# Editing an antibody Fv against a Bacteroidales diphosphokinase

The target is 2-amino-4-hydroxy-6-hydroxymethyldihydropteridine diphosphokinase from Bacteroidales.

Target sequence: MKVIVSLGSNKNQIENIEIAEKELKTFFSAIRFSTTQYTGDGYYNAVGVGETALSYDELRLHAKSLEKRLGRTDDRETIPIDVDILEQNGHCHKPEDMAREYNIILLKELE

Starting Fv, numbered sequentially along each chain: VH: EVQLVESGGGLVQPGGSLRLSCAASGFTLSFYWMHWVRQAPGKGLEWVASIRQDKDIISYADSVKGRFTISADTSKNTAYLQMNSLRAEDTAVYYCAREGPEGYKPLGMDYWGQGTLVTVSS VL: DIQMTQSPSSLSASVGDRVTITCRASQSISYSLAWYQQKPGKAPKLLIYSASNLQSGVPSRFSGSRSGTDFTLTISSLQPEDFATYYCQQYSKSPGTFGQGTKVEIK

Computed backbone of the complex, before any changes:
Amino acid sequence: MKVIVSLGSNKNQIENIEIAEKELKTFFSAIRFSTTQYTGDGYYNAVGVGETALSYDELRLHAKSLEKRLGRTDDRETIPIDVDILEQNGHCHKPEDMAREYNIILLKELE
Amino acid sequence: EVQLVESGGGLVQPGGSLRLSCAASGFTLSFYWMHWVRQAPGKGLEWVASIRQDKDIISYADSVKGRFTISADTSKNTAYLQMNSLRAEDTAVYYCAREGPEGYKPLGMDYWGQGTLVTVSS
Amino acid sequence: DIQMTQSPSSLSASVGDRVTITCRASQSISYSLAWYQQKPGKAPKLLIYSASNLQSGVPSRFSGSRSGTDFTLTISSLQPEDFATYYCQQYSKSPGTFGQGTKVEIK
């Protein structure tokens, strides 16, 4: 099953995205990540495309756990890591996020 | 098309309870910051509560903490505001609002409902 | 909490005038500021996000700018449909706080 994941960070951005990529690899049979690019306003982003036997809910639980471990709170100005499951098994969960220009550009790297 | 429809407002006595609903269509509510914002008659906008369901994040204004509870039901694509121990100063039009997705350029509250009136009066 | 001081509280202007409304944040909020328009009996409508980005469907006569903690909404040529109350809002930190509003009246 094909999964598209989005990663974002505005605090320790490259380091936190690398940590998230490493942890995500443990839940996928195969996953490839784009480059990590500056996308403005202190934000860096990367995307991943891969395959997993895990359900959306199982992936979401792992993503939430990672976000909390890296210090995610309700502070809107500081996002240590944001891990979003954009699409799984042909179903797009976040169509507006999928359409963001930076995600379109980064996903083209993985075509 | 994105729509938000509030319901559940009405007249209630001080100390009473109401539950407001915000039915969302055109997007999956649990993936967005959802807010309740109120406006007392002739007054400005006041933030009340927020939820990011998919991240398990909830926050409240100090004026309502302990009395109001925000929640969401993903199967109904609906957010709720349970209001208990209501006071006269809670009288307002209550709006629900969606905030644009996090990321590169956060969008502010890009979609609002039409509001539902809550009147707390003897 | 971050306080948003909005000025003026009201203004009168003629169709075609350039109108400027300001908000000052009590501390740094970077670019996390939005401007809303509200007409009587209606919900607020987002005009500007991230201090200067025009929301889709909003006329180009609206613009926003930032200088430090001072934020400005400008209407370059006021139209009859621009009668409304305008609010700024910071969303940098919880609680997301609104300015007191600026009522724009024609005349």

All structures and binding outcomes here are computed predictions, not measurements.

1. VH E102G, in CDR-H3, ranks about level with the starting design, which remains the running best. The glutamate forms a salt bridge with target R72 but also lies near the like charge of target D82. Glycine gives up both and only brushes target D97, so the lost attraction and the relieved repulsion may roughly cancel.

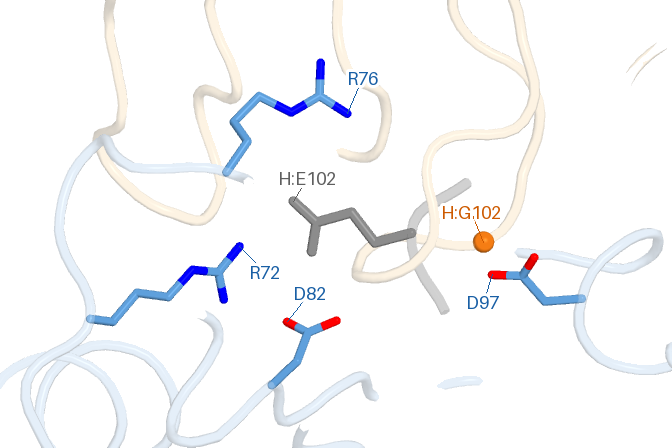
VH E102G with target R72, R76, D82 and D97, showing the old side chain in gray, the new in orange and target residues in blue. Here and below, any dashes link polar atoms that lie close in one sampled model; the description keeps to bonds found in a majority of the models.

2. VH F31S, in CDR-H1, leaves the ranking essentially unchanged and is not kept. Phenylalanine packs against target Y56, H93 and K94. Serine still touches K94 and hydrogen-bonds to Y56 and, through its backbone, to K94. Polar contacts seem able to stand in for the ring.

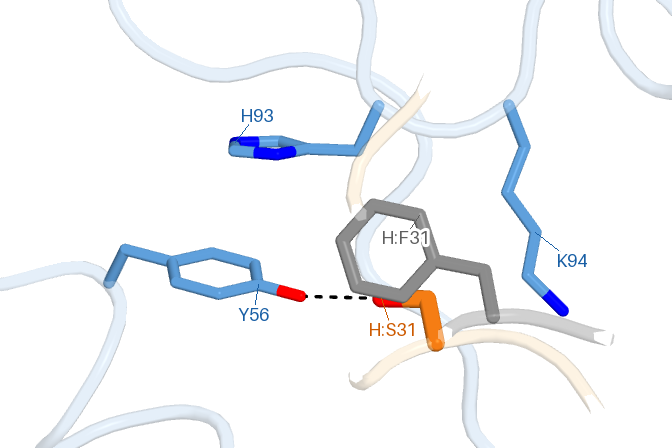
VH F31S beside target Y56, H93 and K94.

3. The VH E102K mutant ranks lower. Lysine puts a positive charge where glutamate pairs with target R72, and the complex can no longer be placed with confidence. Since glycine is tolerated, the added charge or bulk is a likelier cause than the missing salt bridge.

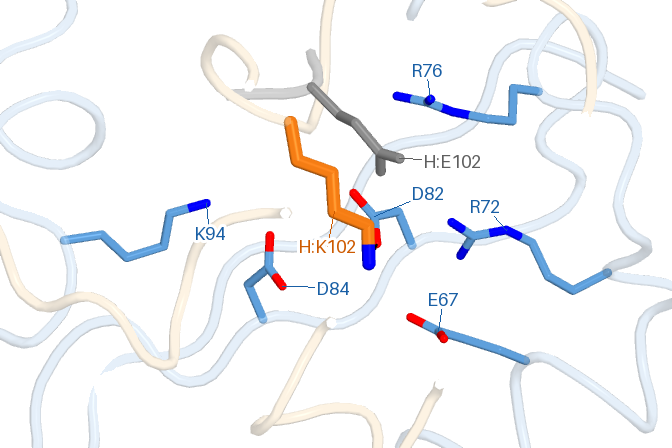
VH E102K among target E67, R72, R76, D82, D84 and K94.

4. VH K105Y, in CDR-H3, is expected to be a weaker binder. The lysine only grazes target D41, and the mutant has no reliable docking arrangement. So slight a contact does not explain the loss.

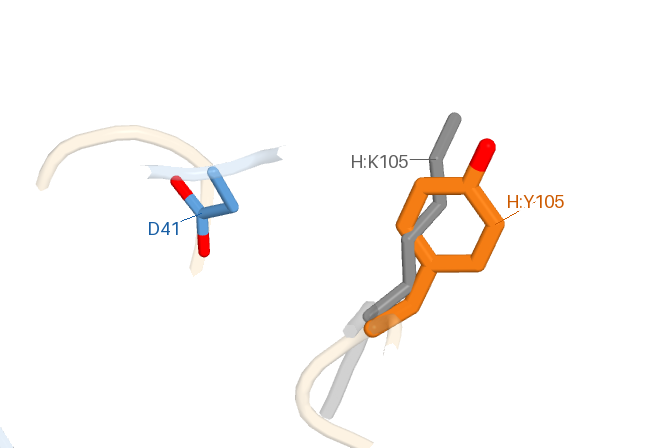
VH K105Y near target D41.

5. VH D54A/E99Y ranks below the running best. In CDR-H2, VH D54 forms a salt bridge with target K94 and a backbone hydrogen bond to target R60. In CDR-H3, VH E99 pairs with target R76. With both acids gone, the binding mode becomes uncertain, and either edit could be responsible.

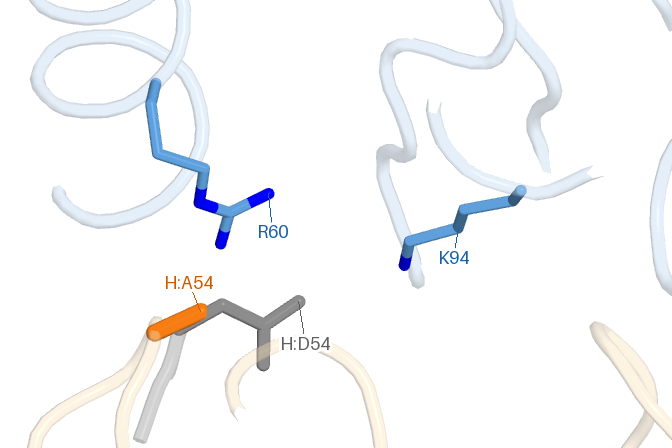
VH D54A with target R60 and K94, the mutant overlaid on the earlier design's pose.

6. With VH D56E, in CDR-H2, the ranking holds steady and the running best stays. Both acids pack against helical target K64 and form a salt bridge with it. A flexible lysine can probably accommodate either length.

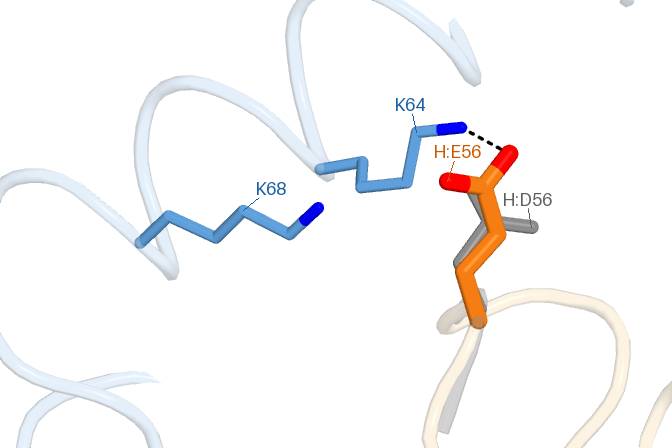
VH D56E beside target K64 and K68.

7. VH E102D with VL G96L ranks higher and becomes the running best. The shorter acid loses the bridge to target R72 and sits near acidic target D82 and D97, which hardly looks helpful. In CDR-L3, leucine packs against target R76 where glycine has no steady contact, and VL Y91 gains a backbone hydrogen bond to that arginine. Better packing around R76 is a plausible explanation, but neither edit is tested alone.

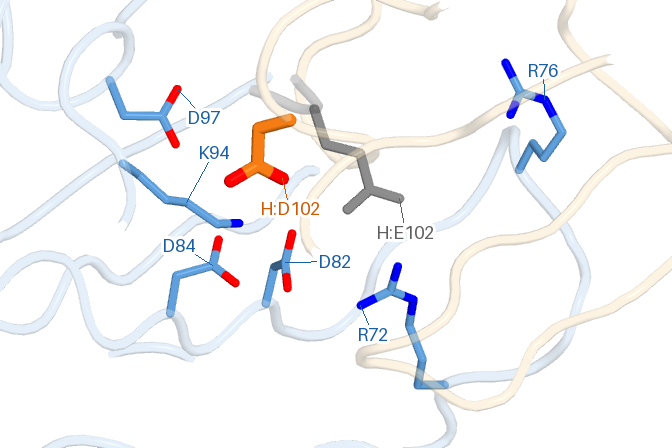
VH E102D among target R72, R76, D82, D84, K94 and D97.

8. VL S92L, in CDR-L3, is expected to be a stronger binder and is carried forward. Serine's hydrogen bonds to target E77 give way to leucine packing on the same residue, while VH W33 and VH I57 regain contact with target R76 and D74, respectively. Exposed hydrogen bonds compete with water, so covering this charged loop's nonpolar atoms may be worth more.

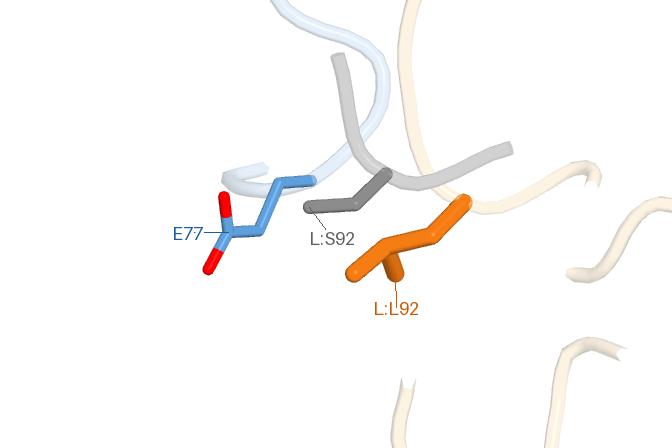
VL S92L next to target E77.

9. The VH I57Y/Y104R mutant ranks lower. In CDR-H2, the new tyrosine packs on target R72 instead of D74. In CDR-H3, arginine keeps contact with target Y43 and Y102 and adds hydrogen bonds to target T39 and N45, but loses the packing on target D82 and the backbone bond to Y43. An aromatic ring may suit this tyrosine-lined patch better, though the two edits cannot be separated.

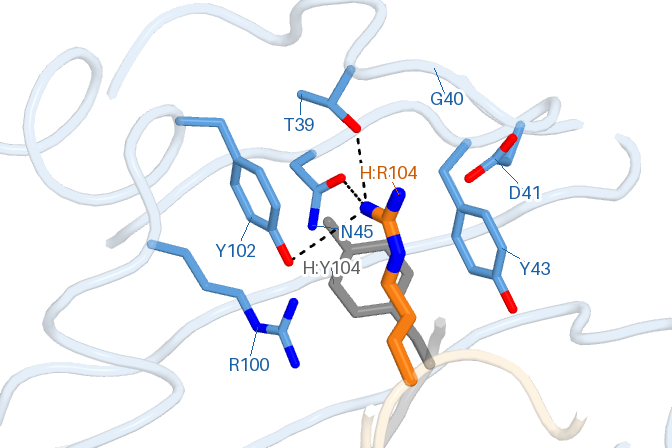
VH Y104R with target T39, G40, D41, Y43, N45, R100 and Y102.

10. VH L107W, in CDR-H3, ranks far higher and takes over as the running best. Leucine scarcely reaches target R100, whereas tryptophan packs against helical target E96, and VH P101 gains packing on neighboring target D97. The broad indole probably fills space that leucine leaves open, outweighing some contacts lost by VH Y104 and K105.

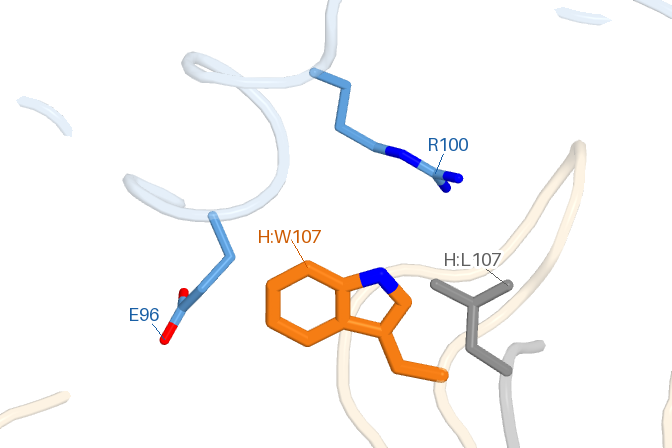
VH L107W near target E96 and R100.

11. VH F31Y/R98E is expected to be a much weaker binder. Tyrosine keeps the packing on target H93 and K94 but loses target Y56 and the backbone bond to K94. In CDR-H3, the charge reversal removes the salt bridge from VH R98 to target E96. Given that position 31 tolerates serine, the reversal is the likelier culprit, although it is not isolated.

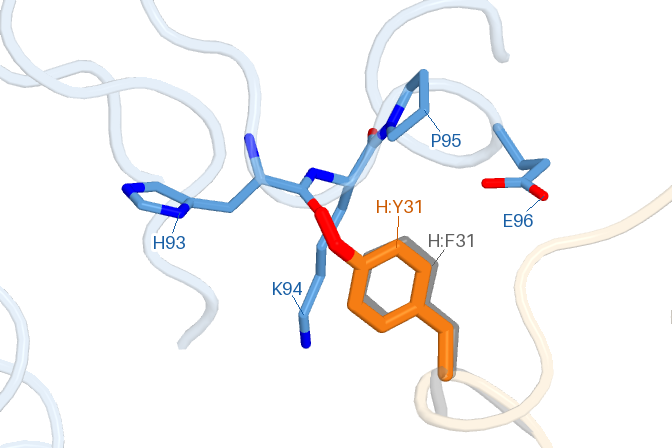
VH F31Y with target H93, K94, P95 and E96, the old binder overlaid on the new pose.

12. VL Y91L, in CDR-L3, ranks far lower. Its backbone hydrogen bond to target R76 survives, so the direct contact does not account for the drop. Elsewhere, VH W107 leaves target E96 for R100, and VH Y104 loses contacts with target D41 and R100. The ring of VL Y91 may help hold CDR-H3 in shape.

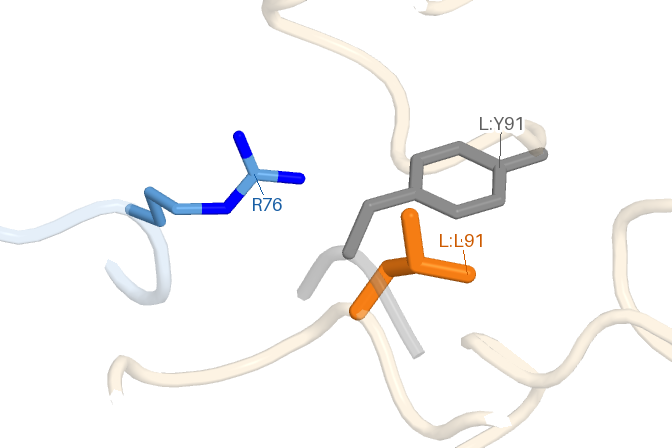
VL Y91L beside target R76.

13. For VH G103E, in CDR-H3, predicted binding is much weaker. Glycine lies just within reach of target Y43, and with glutamate no dependable complex emerges. The loop may need glycine's small size or backbone freedom, and another acid near target D82 could add repulsion.

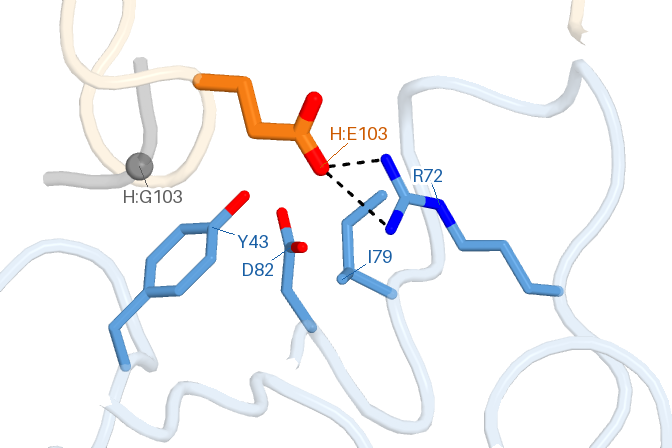
VH G103E among target Y43, R72, I79 and D82.

14. VH W33Y/I57Y ranks higher, and both edits join the running best. In CDR-H1, the smaller ring largely gives up tryptophan's packing on target R76. At position 57, isoleucine touches only target D74, while tyrosine lies along target R72, T73 and D74 and hydrogen-bonds to the T73 backbone. This wider coverage may drive the gain, though W33Y could contribute. It also casts suspicion on Y104R in mutant 9, which shares I57Y.

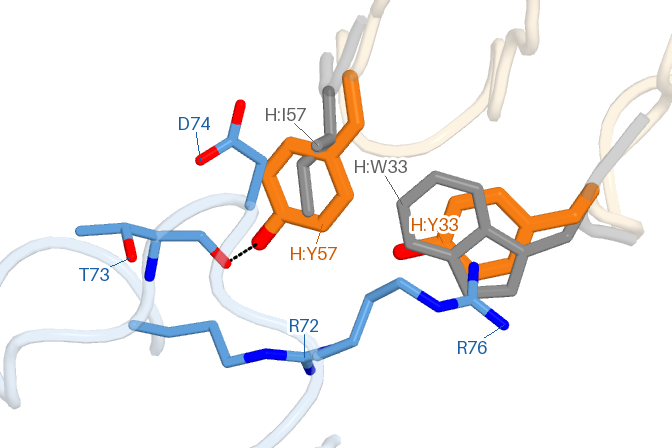
VH W33Y/I57Y with target R72, T73, D74 and R76.

15. VH Y57I/Y104W is expected to be a far weaker binder. Isoleucine retreats to target D74 alone. Tryptophan keeps most of tyrosine's packing but loses target D41 and the backbone bond to target R100, and CDR-H1 loses contacts with target H93 and K94. Both edits shed contacts, so the blame cannot be assigned to one.

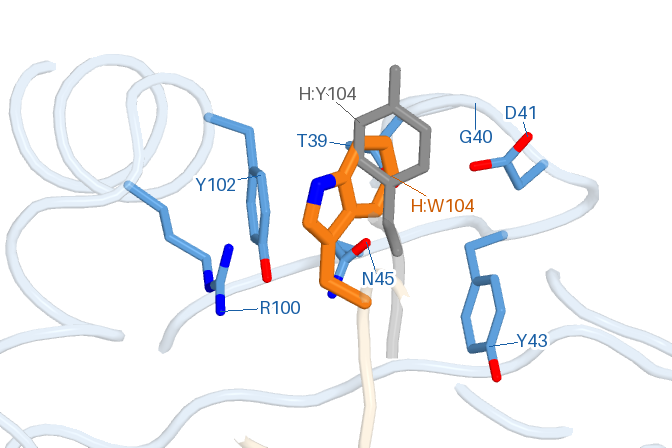
VH Y104W with target T39, G40, D41, Y43, N45, R100 and Y102.

16. VH Y57Q with VL Y31I ranks lower. Glutamine preserves the hydrogen bond to the target T73 backbone but not the packing along R72 to D74. In CDR-L1, either residue only skims target D41. This suggests that the ring at VH 57 matters beyond its hydrogen bond, although the VL edit may act indirectly.

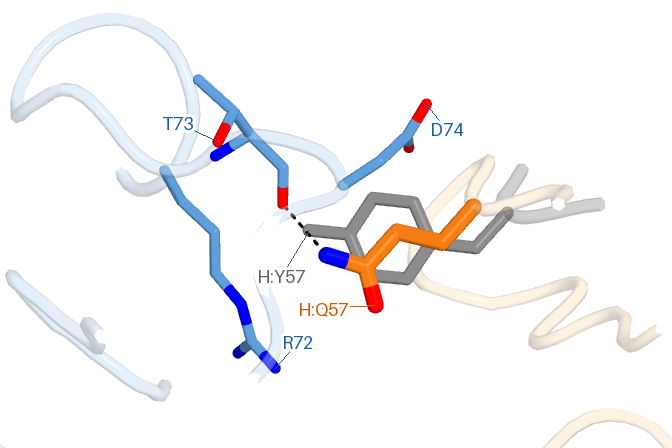
VH Y57Q beside target R72, T73 and D74.

17. The VH F31G/G103S mutant ranks much lower. Glycine at 31 gives up target Y56 and H93 and keeps only a faint contact with K94. Serine at 103 hydrogen-bonds to target D84 and D97, but the binder shifts, and VH Y32 and Y57 lose their bonds to the target backbone. Either edit could cause the shift, and the new bonds do not appear to compensate.

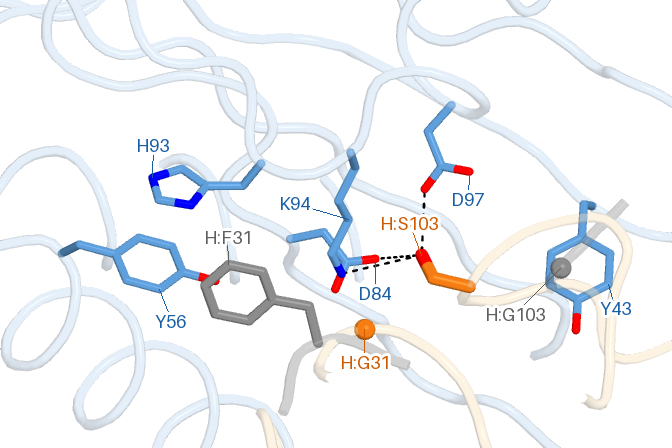
VH F31G/G103S with target Y43, Y56, D84, H93, K94 and D97.

18. VH E99D is expected to be a much weaker binder. Glutamate forms a salt bridge with target R76, and with aspartate the complex cannot be modelled confidently. The charge is the same but the side chain is one carbon shorter, so reach probably matters here in a way it does not at VH 56.

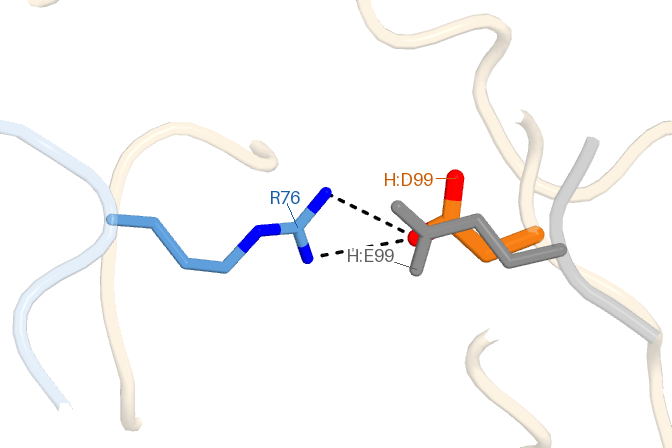
VH E99D next to target R76.

The best design overall is mutant 14, which ranks far higher than the start and has a confidently predicted interface. It carries VH W33Y/I57Y/E102D/L107W and VL S92L/G96L.

Final sequence: VH: EVQLVESGGGLVQPGGSLRLSCAASGFTLSFYYMHWVRQAPGKGLEWVASIRQDKDYISYADSVKGRFTISADTSKNTAYLQMNSLRAEDTAVYYCAREGPDGYKPWGMDYWGQGTLVTVSS VL: DIQMTQSPSSLSASVGDRVTITCRASQSISYSLAWYQQKPGKAPKLLIYSASNLQSGVPSRFSGSRSGTDFTLTISSLQPEDFATYYCQQYLKSPLTFGQGTKVEIK

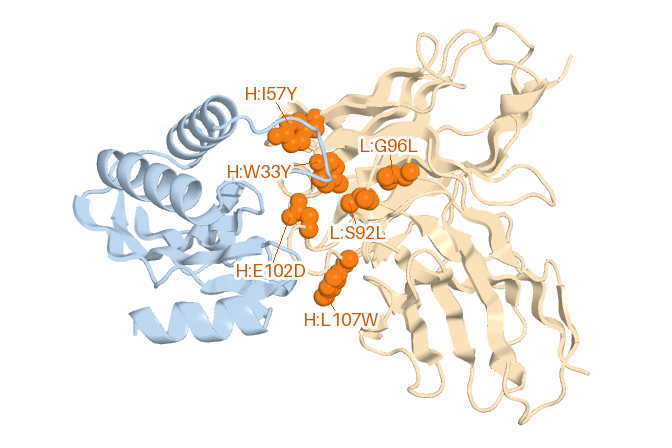
The final complex, with the target in pale blue, the binder in pale orange and side chains that differ from the start as orange spheres.

Against this charged target, the predictions favor well-placed salt bridges surrounded by large packing side chains. At target E96, they favor tryptophan at VH 107, the largest gain from a single edit, alongside arginine at VH 98. Along the target loop from R72 to E77, they favor a full-length glutamate at VH 99 and leucine at VL 92. Tyrosine at VH 57 and leucine at VL 96 also cover this loop, though each improved the ranking only with a partner edit.

Tyrosine appears to suit VH 104, against target T39 to Y43 and Y102, and is favored at VL 91, perhaps as support for CDR-H3. VH 103 is best left as glycine and VH 105 as lysine. VH K55 pairs with target E67, D82 and D84, but is never varied. In the starting design, VH 31 accepts phenylalanine or serine, and VH 56 accepts either acid.

The predictions argue against lysine at VH 102, shortening VH E99 and, less certainly, reversing the charge of VH R98. They also caution against choosing an edit for its new hydrogen bonds or conservative chemistry when it costs packing or reach.